# A nanobody against an S4 domain-containing RNA-binding protein

The binder covers the edge of a β-strand and a neighbouring helix end and loop on an RNA-binding S4 domain-containing protein from Lactobacillales. It is a 125-residue nanobody, numbered sequentially along its chain. All structures and binding outcomes here are computational predictions, not measurements.

Target sequence: MFNNENEGWILKQQVILETEFMTLGQMLKETTVIGSGGQAKWYLAENTVLVDGEPENRRGRKLYPGMMIEVPDVGTFFMVKKGKVNNEAE

Starting binder: QVQLVESGGGVVQTGDSLMLSCTVSGHTLSDLAAGWFRQTPRKQREFVAAIGRSGVIVIYGNSVKGRFTVSRDNAKNMVYLRMNSLKPEDTAVYFCAVRRPSGGLKTEPSVYDYWGQGTQVTVSS

This is the structural model for those sequences.
């Protein structure tokens, strides 16, 4: 499956977790998909974000290491523990 | 006016490590995402790595994943690329670049707003 990068393969953006998890709203803010946490509810209502392949519209959804988040027209994010950056997970 | 200056390039041996630095002036780095690219004379600029404005998100090109680490120090307006386990194939001019972030990290050179002049890295067999 390819995104708009057109290189014949998919690069996953790694989101570094310094704690046990972050919420979906926090991830969207940290990746600058939204400008503030207050925008998360409206963004998720209008855009189908997939968490491990399933639609998710709750900004409080906890995201743990190993989860994959697909944000339409933006890309795919992979949650990793700090200290595990550069370890490829499938 | 925004200026980016790479440093730390040089000639090293296969298996060596090297750290590149990129000094950003004329703009607050903490507002920007940063990327590293590399180029050889006969090829298009290849994506190497990128890092979000706070350092929370990173992305690596497949050819460097596991060997290179991108980092940043926003207080010093610096971006770094630590290169371990260098191979002759890593020989290139390395460029740092920055962009205003807008939804994740990007790997395409055309979306980066400001570029350094590059630093040469040469890896001998």
């Amino acid at each position: 499956m390819f995104n708009n990068e057109n290189e014949g393969w998919i690069l996953k953006q790694q989101v570094i977790l310094e704690t046990e998890f972050m919420t979906l709203g926090q991830m969207l803010k940290e990746t600058t998909v939204i400008g503030s946490g207050g925008q998360a509810k409206w963004y998720l209502a209008e855009n189908t974000v997939l968490v491990d392949g399933e639609p998710e519209n709750r900004r409080g959804r906890k995201l743990y290491p190993g989860m994959m988040i697909e944000v339409p027209d933006v890309g795919t994010f992979f949650m990793v523990k700090k200290g595990k950056v550069n370890n490829e997970a499938e | 006016q925004v200026q980016l200056v790479e440093s730390g390039g040089g000639v090293v041996q296969t298996g060596d490590s090297l750290m590149l630095s990129c000094t950003v002036s004329g703009h607050t780095l903490s507002d920007l995402a940063a990327g590293w690219f590399r180029q050889t004379p006969r090829k298009q600029r290849e994506f190497v790595a990128a890092i979000g404005r706070s350092g929370v998100i990173v992305i690596y090109g497949n050819s460097v994943k596991g060997r290179f680490t991108v980092s940043r120090d926003n207080a010093k307006n610096m971006v770094y690329l630590r290169m371990n386990s260098l191979k002759p194939e890593d020989t290139a001019v390395y460029f740092c670049a920055v962009r205003r972030p807008s939804g994740g990290l990007k790997t395409e050179p055309s979306v980066y707003d400001y570029w350094g002049q590059g630093t040469q890295v040469t890896v001998s067999s």

At the start, the binder's CDR2 pairs with the target strand through backbone hydrogen bonds from V56 to I16 and from V58 to Q14. Its CDR3 reaches target Q13, T31 and T32. Each round makes one or two replacements in the template, the best design so far, and is compared with it.

## Round 1: I59D and G103L

Variant I59D/G103L is predicted to be a severely compromised binder. In the template, CDR2 residue I59 rests against target L11, K12 and Q13, while CDR3 residue G103 forms a backbone hydrogen bond with target T32. The variant has no reliable pose. Aspartate may be costly because it puts a charge against the greasy L11.

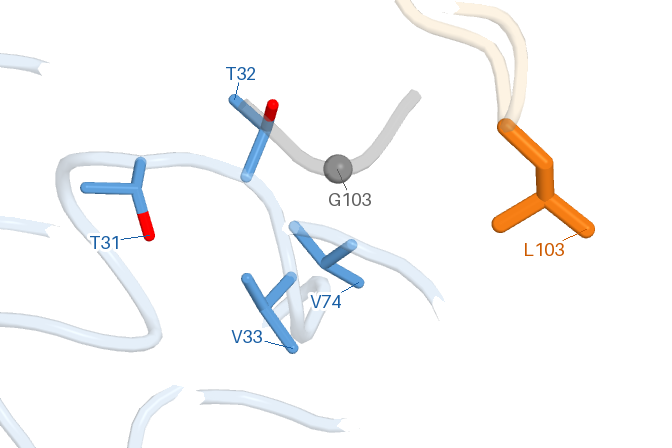
G103L overlaid on the earlier pose near target T31, T32, V33 and V74, with the old side chain gray, the new one orange and target residues blue. Dashes in these pictures mark polar contacts in a single prediction; the text goes by what most predictions agree on, which may be fewer bonds.

## Round 2: I59L and G103L

Consider I59L with G103L. Predicted affinity is greatly raised, and this becomes the template. L59 keeps target L11 and Q13 but leaves K12. L103 still hydrogen-bonds to T32 and adds a hydrophobic contact with target V74. Binder I57 trades target V15 for E30 and F77.

The gain cannot be divided between the two replacements. Round 1 differs only at 59, however, which singles out aspartate as the liability there.

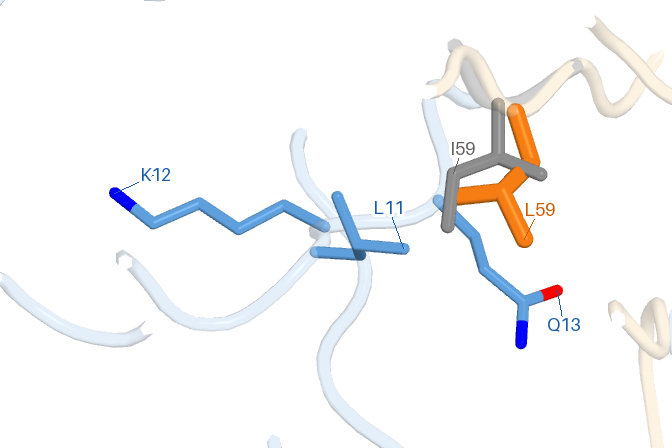
I59L beside target L11, K12 and Q13.

## Round 3: L59V and L105R

The binder is changed by L59V and L105R. Major impairment of binding is predicted, and no dependable pose emerges. Template L105, in CDR3, leans on target Q13 and hydrogen-bonds to it through its backbone. Valine shortens the reach toward target L11, and arginine puts a charge in place of a nonpolar contact; either could be responsible.

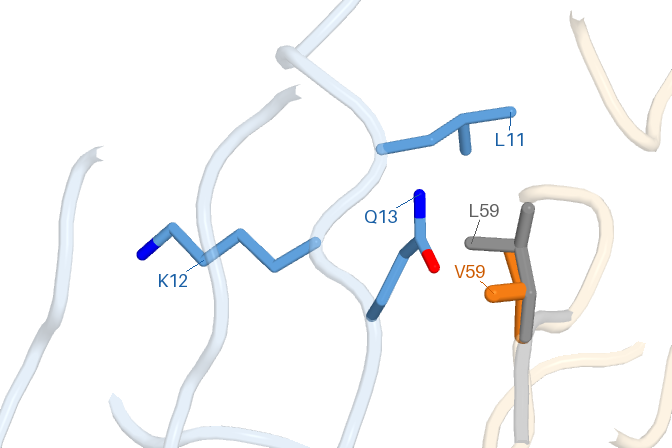
L59V overlaid on the earlier pose, with target L11, K12 and Q13.

## Round 4: S54G and T107D

Variant S54G/T107D is modelled as a much weaker binder, and its placement is uncertain. Glycine removes the CDR2 hydroxyl that can hydrogen-bond to target E30. Aspartate adds a charge in CDR3, where T107 only grazes target L11. Their effects cannot be separated.

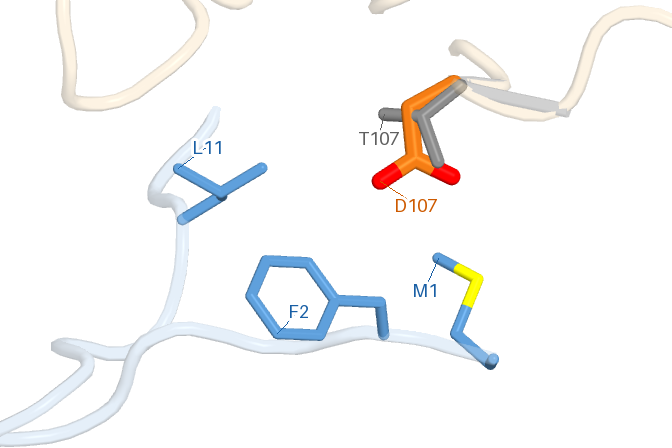
T107D overlaid on the earlier pose, with target M1, F2 and L11.

## Round 5: L59N

Consider L59N alone. Computed affinity is sharply lowered, with no trustworthy pose. Asparagine is close to leucine in size but offers a polar amide to target L11 and Q13. Together with the aspartate result, this suggests that position 59 needs nonpolar character, and that being uncharged is not enough.

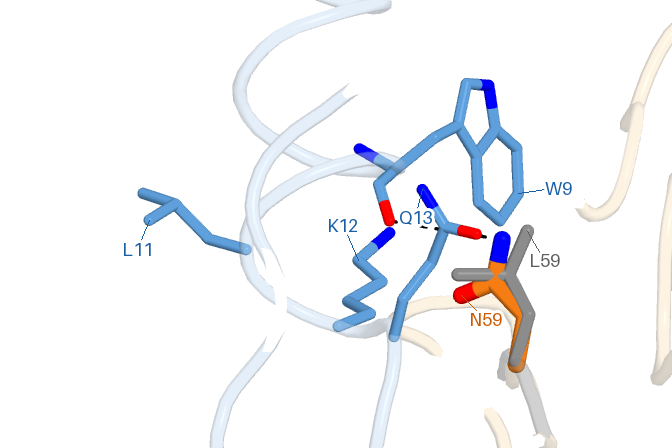
L59N beside target W9, L11, K12 and Q13.

## Round 6: S54N and P101L

The binder is changed by S54N and P101L. No net effect on binding is predicted, so the template stays. N54 loses serine's hydrogen bond and just brushes target E30. In CDR3, L101 keeps proline's contact with target T32 and adds a backbone hydrogen bond to it. Binder I57 returns to target V15, leaving E30 and F77. Gains and losses may cancel, or each may be small.

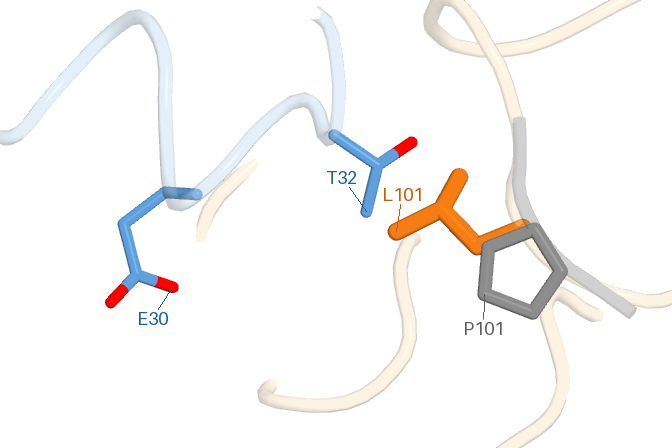
P101L beside target E30 and T32.

## Round 7: G104T and E108L

Variant G104T/E108L is predicted to be a badly compromised binder, with no settled position on the target. In CDR3, template G104 forms a backbone hydrogen bond with target T31, whereas E108 makes no lasting contact. Threonine could crowd that close approach or restrict the backbone, though losing the glutamate may also matter.

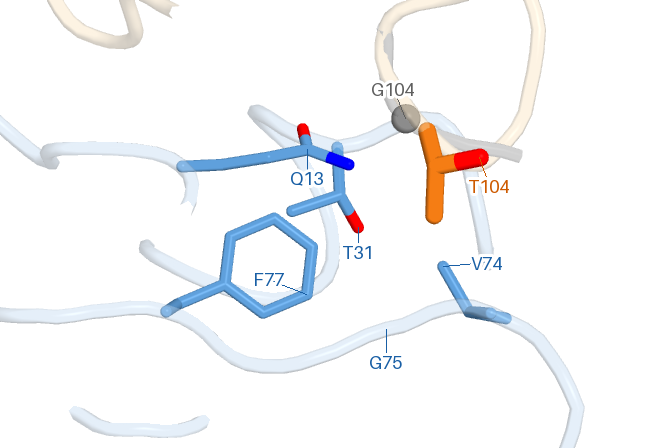
G104T overlaid on the earlier pose, with target Q13, T31, V74, G75 and F77.

## Round 8: L105Q

Consider L105Q. Expected affinity is greatly lowered, and the complex cannot be modelled reliably. Glutamine could in principle keep the backbone hydrogen bond to target Q13, so the loss probably lies in the side chain. Leucine's nonpolar bulk may support the contact with Q13 or the shape of CDR3 itself.

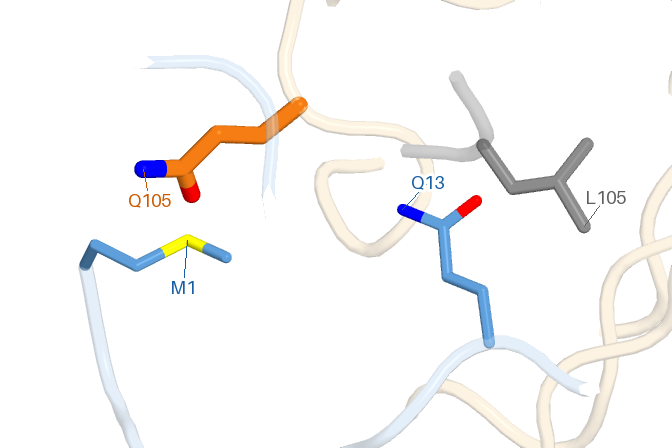
L105Q overlaid on the earlier pose, with target M1 and Q13.

## Round 9: S102T and L103P

The binder is changed by S102T and L103P. Enhanced binding is predicted, and both replacements enter the template. The backbone hydrogen bonds from S102 and L103 to target T32 disappear, and T102 only skims T31 and T32. P103, however, nestles against target T32, V33 and V74, where leucine's side chain met only V74. Binder I57 regains target V15 and loses E30.

A broader nonpolar contact and a stiffer loop may outweigh the lost bonds, but neither replacement is tested alone.

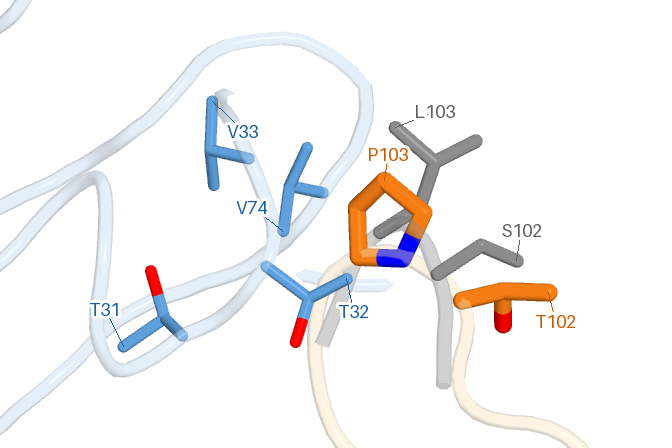
L103P and S102T beside target T31, T32, V33 and V74.

## Round 10: S54T

Variant S54T is predicted to bind about as well as the template, which is retained. Threonine's hydroxyl makes the same hydrogen bond to target E30 as serine's, and the extra methyl finds no new partner.

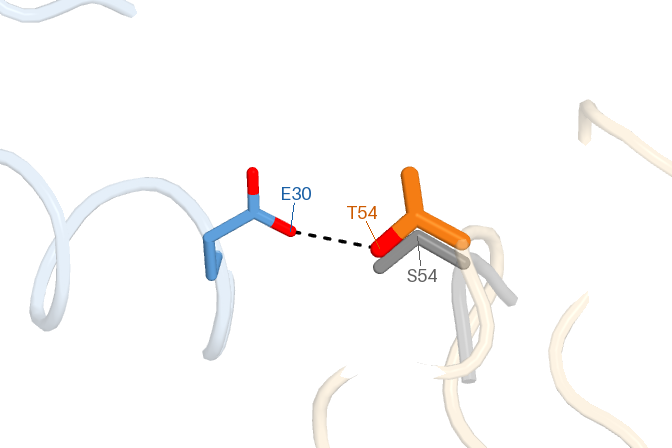
S54T beside target E30.

## Round 11: L59R and L105D

Consider L59R with L105D. Modelled affinity drops steeply, and no credible pose is found. Charges replace both the leucine against target L11 and Q13 and the one whose backbone bonds to Q13. Each position has already responded poorly to a polar residue, so both may contribute.

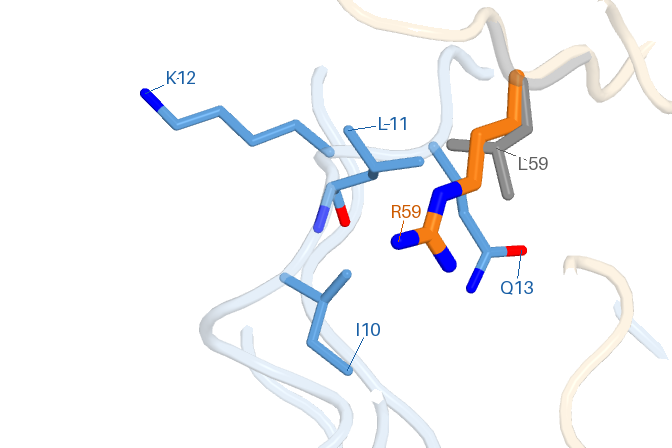
L59R overlaid on the earlier pose, with target I10, L11, K12 and Q13.

## Round 12: L105Q and T107Q

The binder is changed by L105Q and T107Q. Severe impairment is predicted, with the binding mode unresolved. In this template, L105 holds target Q13 through its backbone alone, and T107 has no persistent partner. Round 8 suggests that L105Q is enough to explain the loss, and a second glutamine does not rescue it.

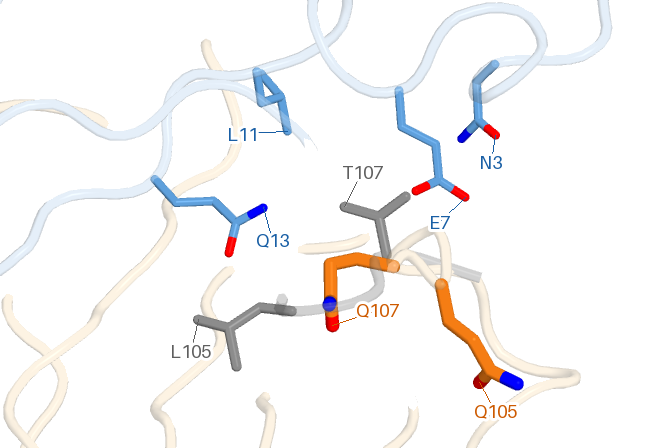
L105Q and T107Q overlaid on the earlier pose, with target N3, E7, L11 and Q13.

## Round 13: I57L

Variant I57L is predicted to be an improved binder and becomes the template. In CDR2, I57 lies against target V15 and T31, whereas L57 meets Q13, T31 and F77. The two side chains are equal in size and similarly hydrophobic, so the gain probably comes from shape. Branching farther from the backbone seems to let leucine span the target's strand and helix end more snugly.

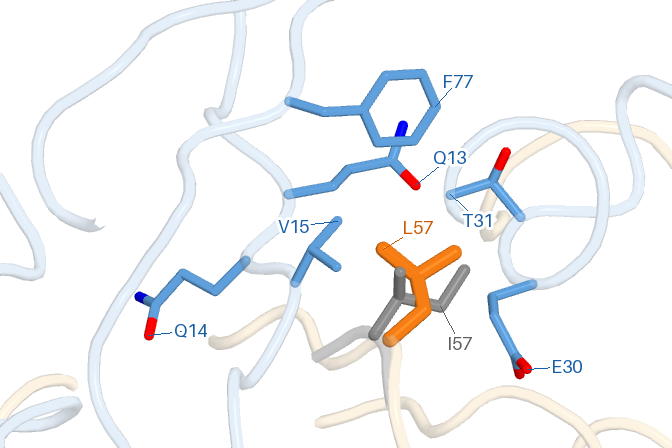
I57L among target Q13, Q14, V15, E30, T31 and F77.

## Round 14: S54K and L59I

Consider S54K with L59I. Predicted affinity is greatly lowered. K54 turns the hydrogen bond with target E30 into a salt bridge, but also comes close to the positive charge of target K29. I59 touches L11 and Q13 just as leucine does. Charge repulsion, a subtly poorer fit at 59, or both could outweigh the salt bridge.

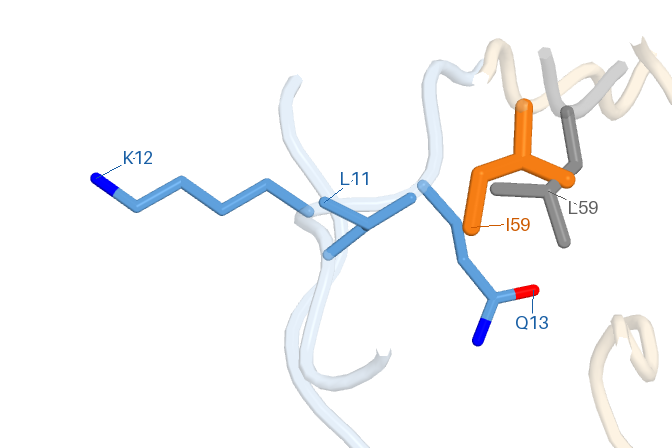
L59I beside target L11, K12 and Q13.

## Round 15: L57F and P101M

The binder is changed by L57F and P101M. A large loss of binding is computed. F57 keeps target T31 and F77 but swaps Q13 for V15, while M101 rests on target T32, which proline now hardly reaches. These contacts do not explain so large a drop. The aromatic ring may be too bulky, or CDR3 may miss proline's rigidity.

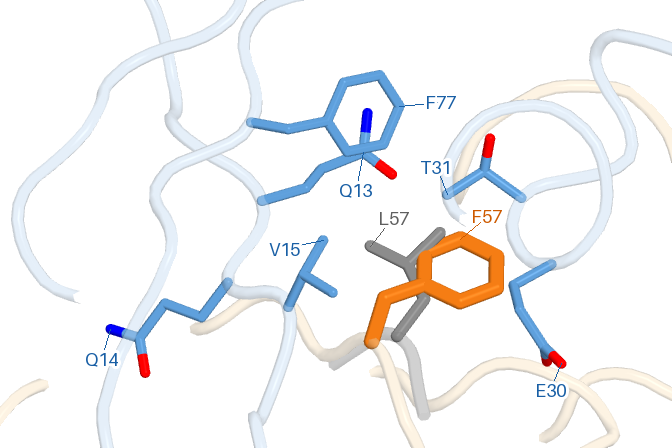
L57F among target Q13, Q14, V15, E30, T31 and F77.

## Round 16: V58S and L59I

Variant V58S/L59I is expected to be a far poorer binder, and it has no well-defined pose. Template V58 pairs with the backbone of target Q14 and lies against Q14 and I16. Serine offers less nonpolar surface and favors strands less than valine, which could loosen the pairing. The change at 59, beside target L11 and Q13, may share the blame.

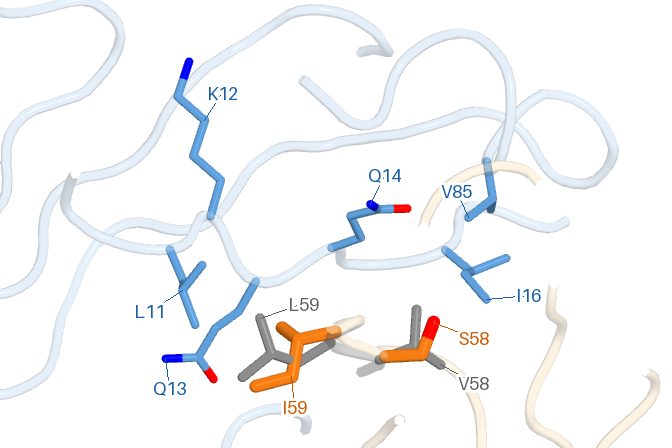
V58S and L59I overlaid on the earlier pose, with target L11, K12, Q13, Q14, I16 and V85.

## Round 17: L57I and P103S

Consider L57I with P103S. Computed affinity is sharply lowered. I57 falls back on target V15 and T31, without Q13 or F77. S103 still touches target V33 and V74, but hydrogen-bonds to the T32 backbone where proline pressed against that residue. Undoing round 13 probably accounts for part of the loss, and the smaller, polar serine may add to it.

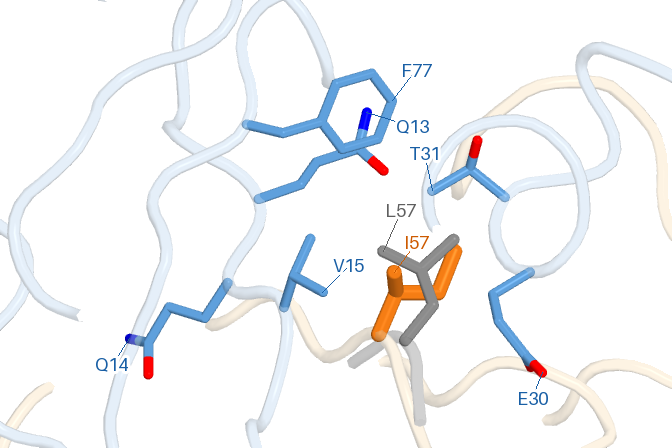
L57I among target Q13, Q14, V15, E30, T31 and F77.

## Round 18: V58Y and G104N

The binder is changed by V58Y and G104N. Strong impairment is predicted, and no reliable complex results. Both replacements enlarge residues whose backbones bond to the target's, V58 at Q14 and G104 at T31. Crowding at either site is plausible but unconfirmed.

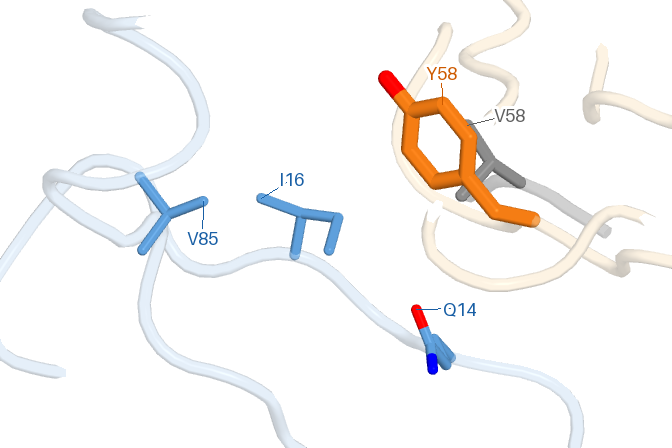
V58Y beside target Q14, I16 and V85.

## The resulting design

The best design is the round 13 template, which carries I57L, I59L, S102T and G103P relative to the start. It is predicted to bind far better than the starting nanobody, and its interface is modelled with confidence.

Final sequence: QVQLVESGGGVVQTGDSLMLSCTVSGHTLSDLAAGWFRQTPRKQREFVAAIGRSGVLVLYGNSVKGRFTVSRDNAKNMVYLRMNSLKPEDTAVYFCAVRRPTPGLKTEPSVYDYWGQGTQVTVSS

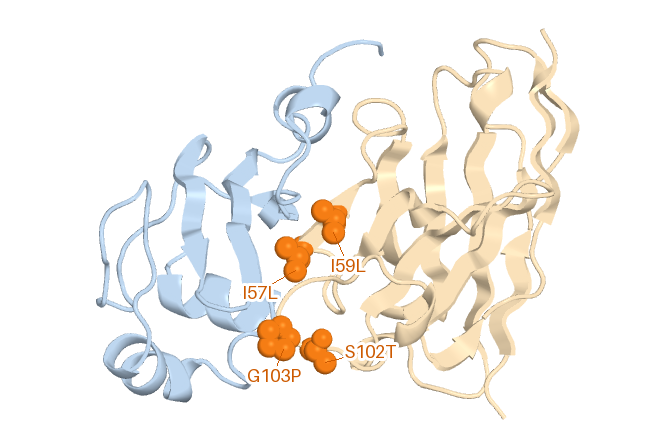
The whole final complex, with the target pale blue, the binder pale orange and the side chains that differ from the start as orange spheres.

## What this target wants from a binder

The predictions favor a CDR2 that pairs with the target strand, V56 to I16 and V58 to Q14, flanked by well-fitted nonpolar side chains. Leucine does best at binder position 57, against target Q13, T31 and F77, and is favored at 59, against L11 and Q13. At 54, serine and threonine serve equally as partners for target E30.

In CDR3, the predictions favor proline at 103, introduced together with T102, against target T32, V33 and V74. They also support keeping G104 and L105, whose backbones bond to target T31 and Q13.

The clearest things to avoid are aspartate or asparagine at 59 and glutamine at 105. Replacing V58 or G104, or placing lysine at 54 near target K29, also looks risky, though that evidence comes only from paired replacements. Overall, predicted gains come with better nonpolar fit around the strand pairing, while a new salt bridge or hydrogen bond is no guarantee of improvement.